Mutating a nanobody against the antirestriction protein ArdA

The target was ArdA from Bacillota, possibly a single domain of it: MQTNTIFSVFVENLSELNEGNMVGCWVEFPCDYDEWKEVLAKIGNPEEIIITDTENYTELESLPINQYSSYSDIQEIAEYIEYLQDDQYKEDLFTAVYNSVASNFEEAKEAVEEERYTLMQGYTMAEYSEMLAKECYTIPDELAPYIDWEGYADNLRVSGYTETEKGVLIEEY

The starting binder was a 115-residue nanobody: QLQLVESGGGLVQAGGSMRLSCAASRNIIFRIVGWHRQAPGKQRELVAKIIGDGTKYADSVKGRFTISRDNTKNTVYLQMNSLKVEDTAVYYCAAYLPGSEYDYWGQGTQVTVSS

A model of the two together, with the target as the first chain:
Amino acid sequence: MQTNTIFSVFVENLSELNEGNMVGCWVEFPCDYDEWKEVLAKIGNPEEIIITDTENYTELESLPINQYSSYSDIQEIAEYIEYLQDDQYKEDLFTAVYNSVASNFEEAKEAVEEERYTLMQGYTMAEYSEMLAKECYTIPDELAPYIDWEGYADNLRVSGYTETEKGVLIEEY
Amino acid sequence: QLQLVESGGGLVQAGGSMRLSCAASRNIIFRIVGWHRQAPGKQRELVAKIIGDGTKYADSVKGRFTISRDNTKNTVYLQMNSLKVEDTAVYYCAAYLPGSEYDYWGQGTQVTVSS
């Protein structure tokens, strides 16, 4: 079975780095603990590691990984992203929330799991506004293309919605 | 979860007026909110719905009922005037987003119009 790499990190032996030597390797995540032990052996079984680079294969604009991130922190992040892949709606929702409105990864995770947002997948604001208007009005098909649907959406706006690359994100507060 | 609570129902004489309220636990500005009713032995039917300034009414209530909303209170109202005995029903508030899997429903409020 093909491995499903969510992202990779470059892990270095900190003692060697402090001595001016680059001793490290790229590690694909998710990475089970047995694989992780092999990585550590490859770089000299260091007492401390440092994360010095990442490669992001996701649509998330950034990864919540820094030079101090532990194996368990990194693995949890990778496993959550992998879990999202089982449900296209939830994956798109998390991506939209994380990339647009959340302050950090943990806030985005909470927002999704607590259903603080609803994503209307694949809609632009104009497309969504047209759909909403058609619920209450009969609009002749030949006239619909000439209506300012973004202007209609503005009239519905207070706060609590965001157009994203995944669709229209609607705040449930 | 979005919760909807209806209030304002009760007993009223034919020709009278009554206002129903539907209070939402969350912001409903982008949701379509509708009043439905179910008389004894009948199927639930749409009475009125609102999104933004757009409204739609069942033919049987046009000119007598007015749906409105107060977004600062997350509340939708149904003003019912010139009530008839045939308006007697349990009135339900519902809210939804087109394209969403979920419709949210209140528990209902009884309206009884006596002759």

Residues are numbered sequentially along each chain, not by an antibody scheme. The structures, and every verdict on whether a mutation strengthened, weakened or maintained binding, came from computation rather than measurement.

The site included a helical stretch of the target around L132, E135 and C136, strand residues T118, Y161 and I170, and an acidic tail ending in E172 and Y173. The binder's CDR1 lay by the strands and tail, where its R31 formed a salt bridge with target E172. CDR2 and CDR3 met the helix, with binder K49 and Y96 converging on target E135.

The first mutant was F30N, in CDR1, where the phenylalanine had rested against target G160, Y161 and I170. It was superior by the score and became the best design so far. The asparagine stayed against target Y161 and I170, hydrogen-bonded to the backbone of E171 and used its own backbone to bond to Y161. A smaller side chain probably let the loop settle better along these strands.

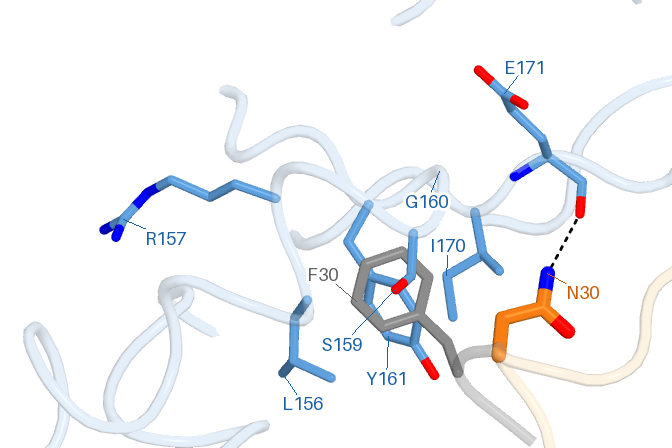
F30N is shown near target Y161, I170 and E171, with the old side chain gray, the new one orange and target residues blue. Dashes in these pictures mark polar contacts in a single prediction; some don't hold up in repeat predictions, and the text doesn't count them.

R26Y/R31H replaced two CDR1 arginines, both salt-bridged to target E172. The calculation strongly disfavored this mutant, and it was dropped. Neither new residue could be placed reliably. Losing positive charge beside an acidic tail was a plausible cause, though the two mutations could not be separated.

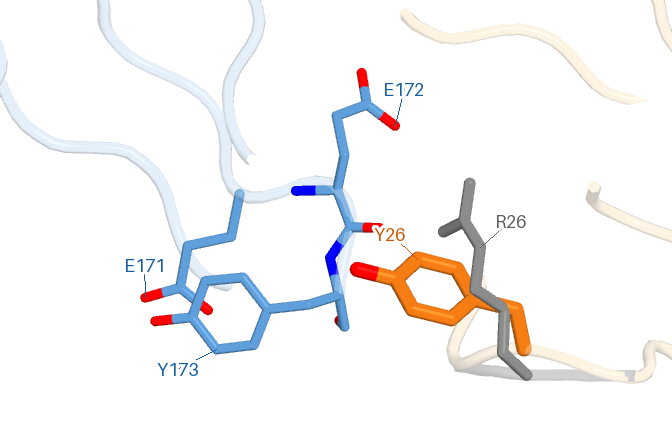
R26Y is overlaid on the earlier design's pose, near target E171, E172 and Y173.

G54L added a side chain in CDR2, where the glycine had only grazed target C136 and Y137. The score was essentially unchanged, so glycine stayed. The leucine nestled against both residues, but the extra contact apparently brought no net benefit.

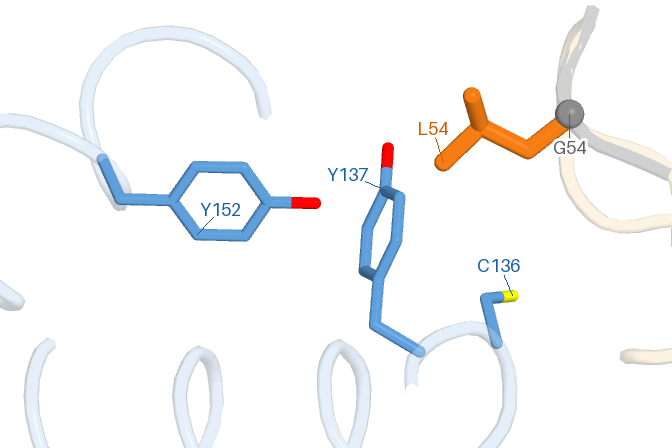
G54L is shown by target C136 and Y137, with the old binder overlaid on the new pose.

I29L/K56R altered a CDR1 isoleucine lying against target S159 and a CDR2 lysine lying against target C136. The calculation favored the pair, and both were carried forward. L29 hardly reached target S159, whereas R56 kept the contact with target C136 and added hydrogen bonds to T138 and the backbone of Y137. Arginine's wider array of donors may have helped, but neither mutation was tested alone.

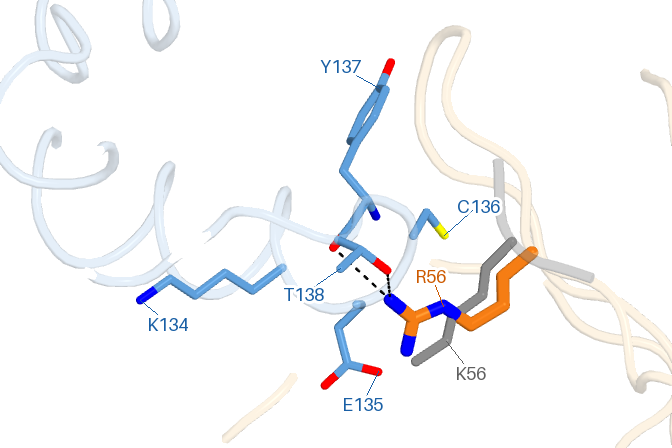
K56R is shown beside target C136, Y137 and T138.

R26T/Y96F removed an arginine that was salt-bridged and hydrogen-bonded to target E172, along with a CDR3 hydroxyl bonded to target E135. This mutant scored about level with the best design so far and was not kept. T26 leaned on target Y173, and F96 had no stable partner. New hydrogen bonds, from binder N30 to target S159 and binder D53 to target Y137, may have offset the losses.

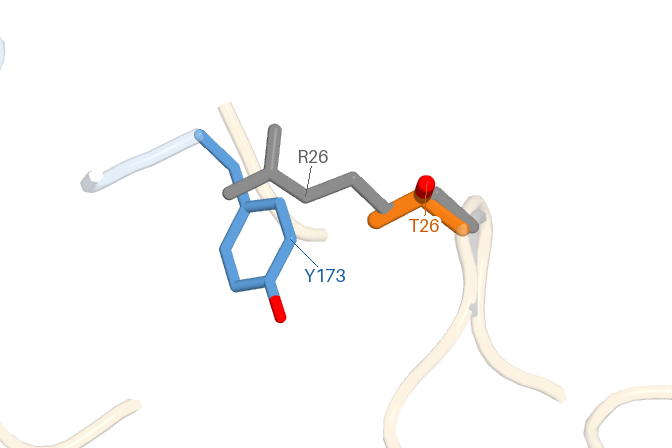
R26T is shown by target Y173, with the old binder overlaid on the new pose.

R56K/P98V changed the arginine that engaged target C136, Y137 and T138, and a CDR3 proline seated on target M131, L132 and E135, its backbone bonded to Y128. The result was inferior by the score and was set aside. K56 made only glancing contact, while V98 kept the proline's partners. Either the lost hydrogen bonds or a looser CDR3 could have been responsible.

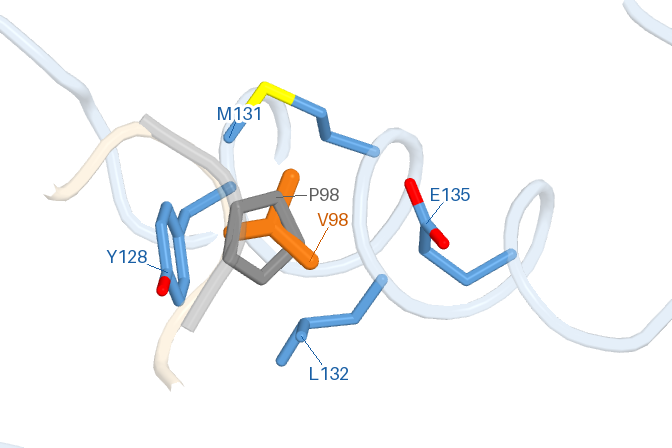
P98V is shown against target Y128, M131, L132 and E135.

In CDR3, L97M/S100Y replaced a leucine touching target I170 and a serine that skimmed target M120. It was far inferior by the score and was discarded. Both new residues met target M120, and M97 traded target I170 for T118. Binder R26 also lost its hold on target E172, suggesting that the remodelled CDR3 disturbed the seating of CDR1.

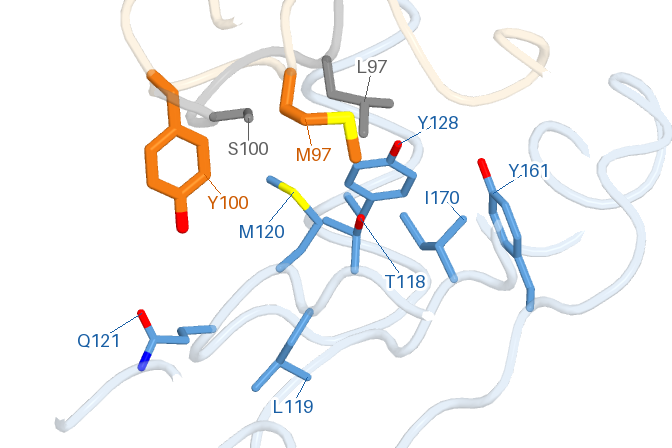
L97M and S100Y are shown near target T118, M120 and I170.

L29R/R56K exchanged a leucine that scarcely met target S159 and the arginine bonded to target Y137 and T138. Favored by the calculation, it became the best design so far. R29 formed a salt bridge with target E171 and a hydrogen bond to the backbone of S159, while K56 made little contact. This design differed from the earlier F30N mutant only at position 29, so its advantage over that mutant belonged to R29, probably through charge pairing.

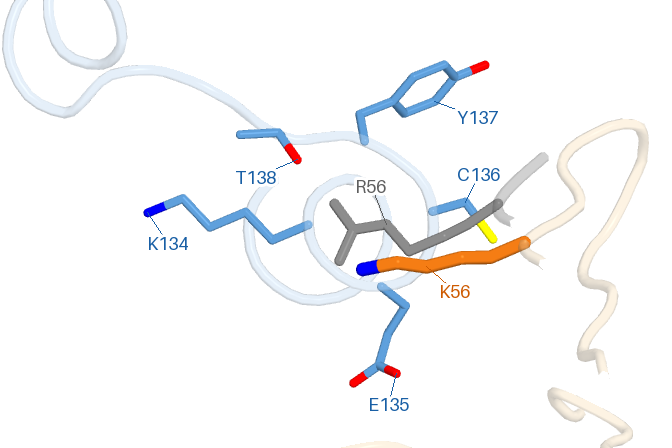
R56K is shown beside target E135, C136, Y137 and T138.

P98V was then made alone, replacing the proline that lay on target Y128, M131, L132 and E135. The calculation disfavored it, and proline stayed. Valine kept the backbone bond to target Y128 but no longer pressed against that residue, and binder S100 left target M120. Proline's ring restricts the backbone and may have held CDR3 in a suitable shape.

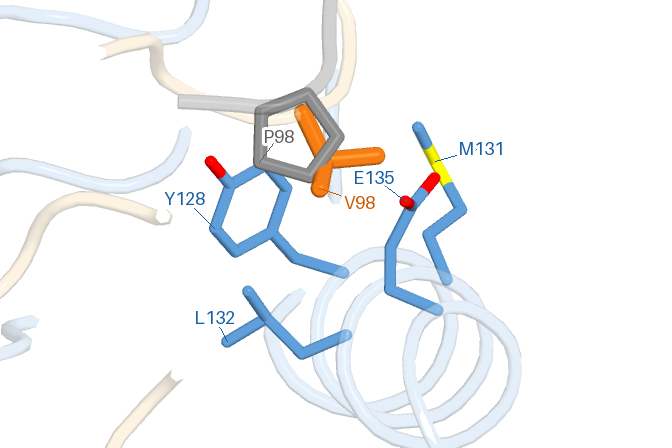
P98V is shown with target Y128, M131, L132 and E135.

R26I took away an arginine that now hydrogen-bonded to the backbone of target E172. The mutant proved far inferior by the score and was rejected. The isoleucine settled on target Y173, which binder N27 no longer touched. A hydrocarbon side chain can neither donate a hydrogen bond nor complement an acidic tail, which likely contributed.

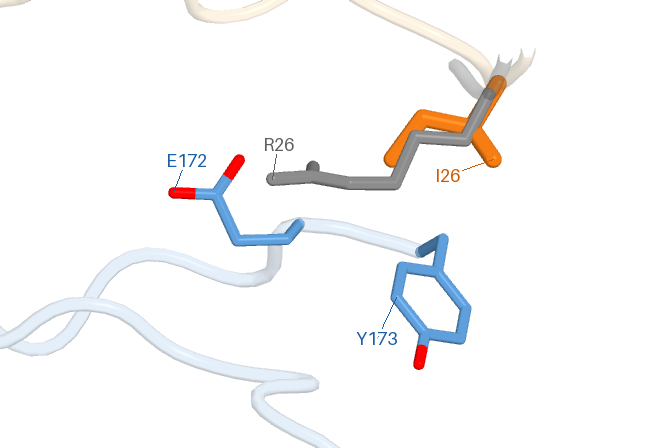
R26I is shown beside target E172 and Y173.

I51A/L97F trimmed a CDR2 isoleucine that brushed target L132, C136 and Y161, and enlarged the leucine resting on target T118 and I170. The calculation was about neutral, and neither mutation was adopted. A51 just reached target C136, while F97 added target M120 and E172 to the leucine's partners. Both changes may have been tolerated, or their effects may have cancelled.

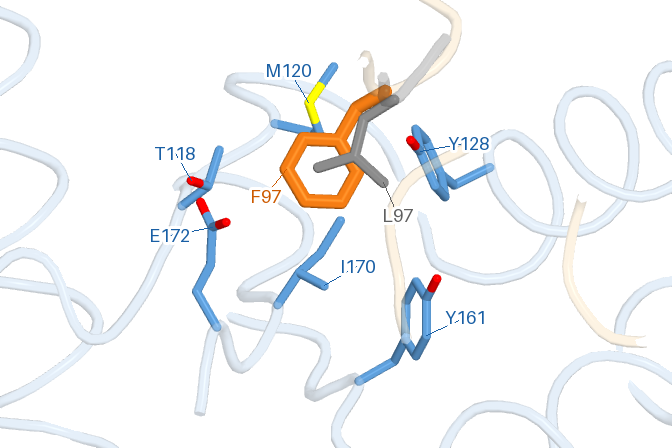
L97F is shown among target T118, M120, I170 and E172.

I51A/P98V combined the trimming of that lightly engaged isoleucine with replacement of the proline on the target helix. It was inferior by the score and went no further. A51 sat against target C136 and V98 retained all the proline's partners, but binder S100 again lost target M120. The resemblance to P98V alone suggested that valine was the liability.

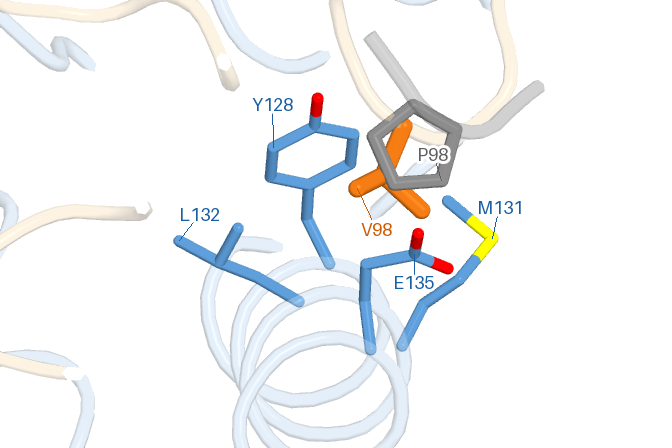
P98V is shown facing target Y128, M131, L132 and E135.

N30L/P98V replaced the same proline and the asparagine hydrogen-bonded to target S159, Y161 and E171. The score hardly moved, and the best design so far stood. L30 gave up those bonds but fitted against target G160, Y161, I170 and E171, while V98 stayed on the helix. Since P98V alone had been disfavored, leucine seemed to compensate, perhaps through its fit or a new salt bridge from binder R26 to target E115.

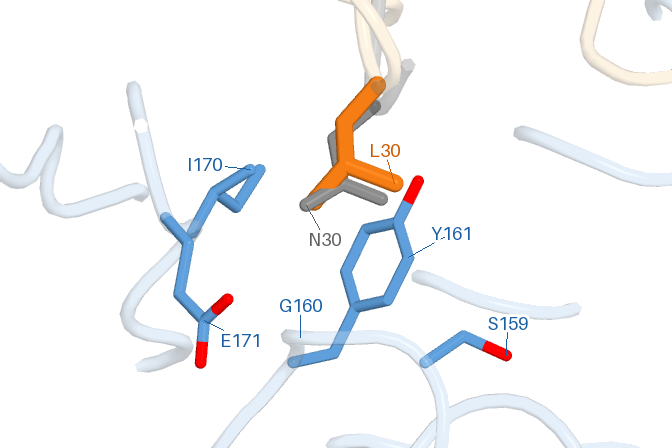
N30L is shown near target G160, Y161, I170 and E171.

G54A/L97I changed the glycine at the edge of target C136 and the leucine on target T118 and I170. The pair was heavily disfavored by the calculation and was abandoned. A54 met target C136 and Y137, and I97 added target M120. Elsewhere, binder R29 lost its bond to target S159 and binder P98 left target M131. These modest shifts did not explain so large a drop.

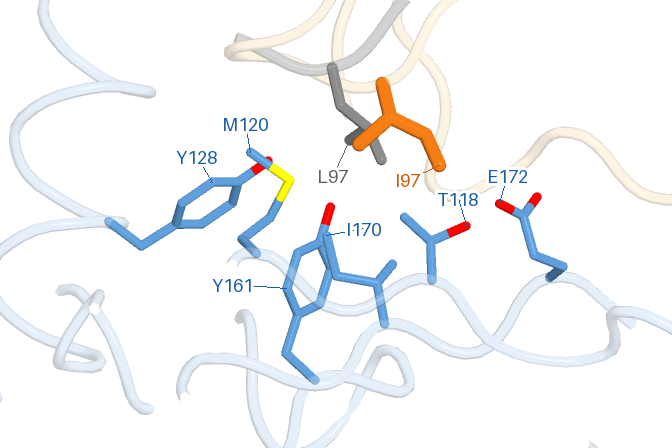
L97I is shown among target T118, M120 and I170.

N30F/L97F put aromatic rings in place of the asparagine bonded to target S159, Y161 and E171 and the leucine on target T118 and I170. The mutant was inferior by the score and was not retained. Both rings made broad contact, but the asparagine's hydrogen bonds vanished, as did those from binder R29 to target S159 and binder P98 to target Y128. Given the earlier F30N result, bulk at position 30 was the likelier cause.

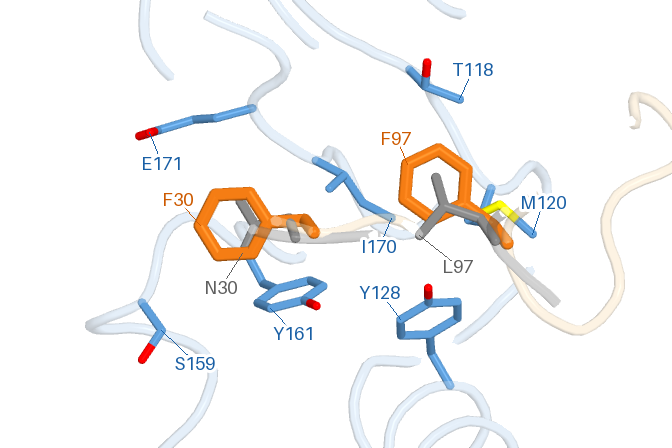
N30F and L97F are shown near target T118, M120, Y161 and I170.

R26T, on its own, removed the arginine bonded to the backbone of target E172. The calculation disfavored it, so arginine remained. Threonine only skirted target E172 and Y173, and binder N27 lost target Y173. The short, neutral side chain probably served the tail poorly; its earlier tolerance had come alongside Y96F and in a different background.

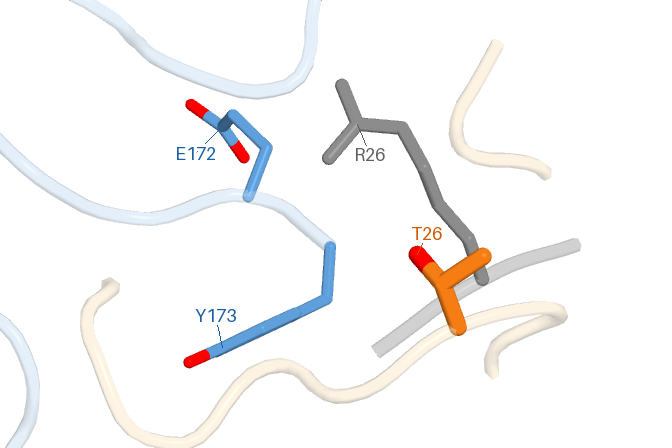
R26T is shown beside target E172 and Y173.

The best design overall carried I29R/F30N relative to the start, and was far superior to it by the score, with a moderately confident predicted interface: QLQLVESGGGLVQAGGSMRLSCAASRNIRNRIVGWHRQAPGKQRELVAKIIGDGTKYADSVKGRFTISRDNTKNTVYLQMNSLKVEDTAVYYCAAYLPGSEYDYWGQGTQVTVSS

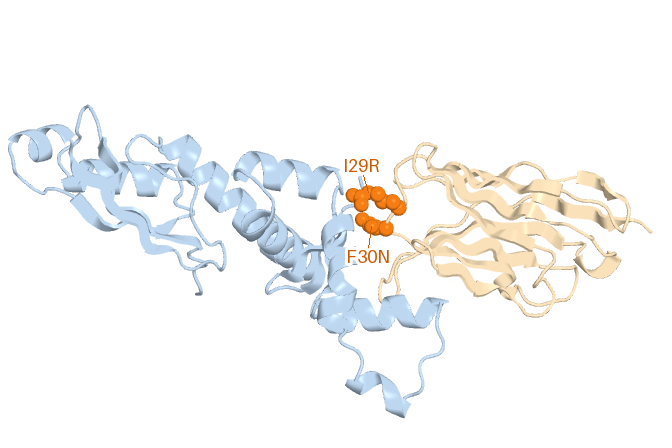
The whole final complex is shown with the target pale blue, the binder pale orange and the side chains changed by I29R/F30N as orange spheres.

For this target, the predictions favored a positively charged CDR1 facing the acidic tail, with binder R29 paired with target E171, and binder R26 and R31 engaging target E172. At binder position 30 they favored a medium-sized side chain against target Y161 and I170, either asparagine or, on indirect evidence, leucine. In CDR3 they favored proline at 98 on the target helix, and no mutant improved on leucine at 97 over target T118 and I170. Binder I32, K49 and Y96 surrounded target E135, although the first two were never varied.

The changes to avoid were uncharged replacements for binder R26, phenylalanine at 30 and valine at 98, as well as the pairs L97M/S100Y and G54A/L97I. Extra contact from binder positions 54, 97 or 100 never came with better predicted binding, which seemed to depend more on matched charge and loop fit than on added bulk.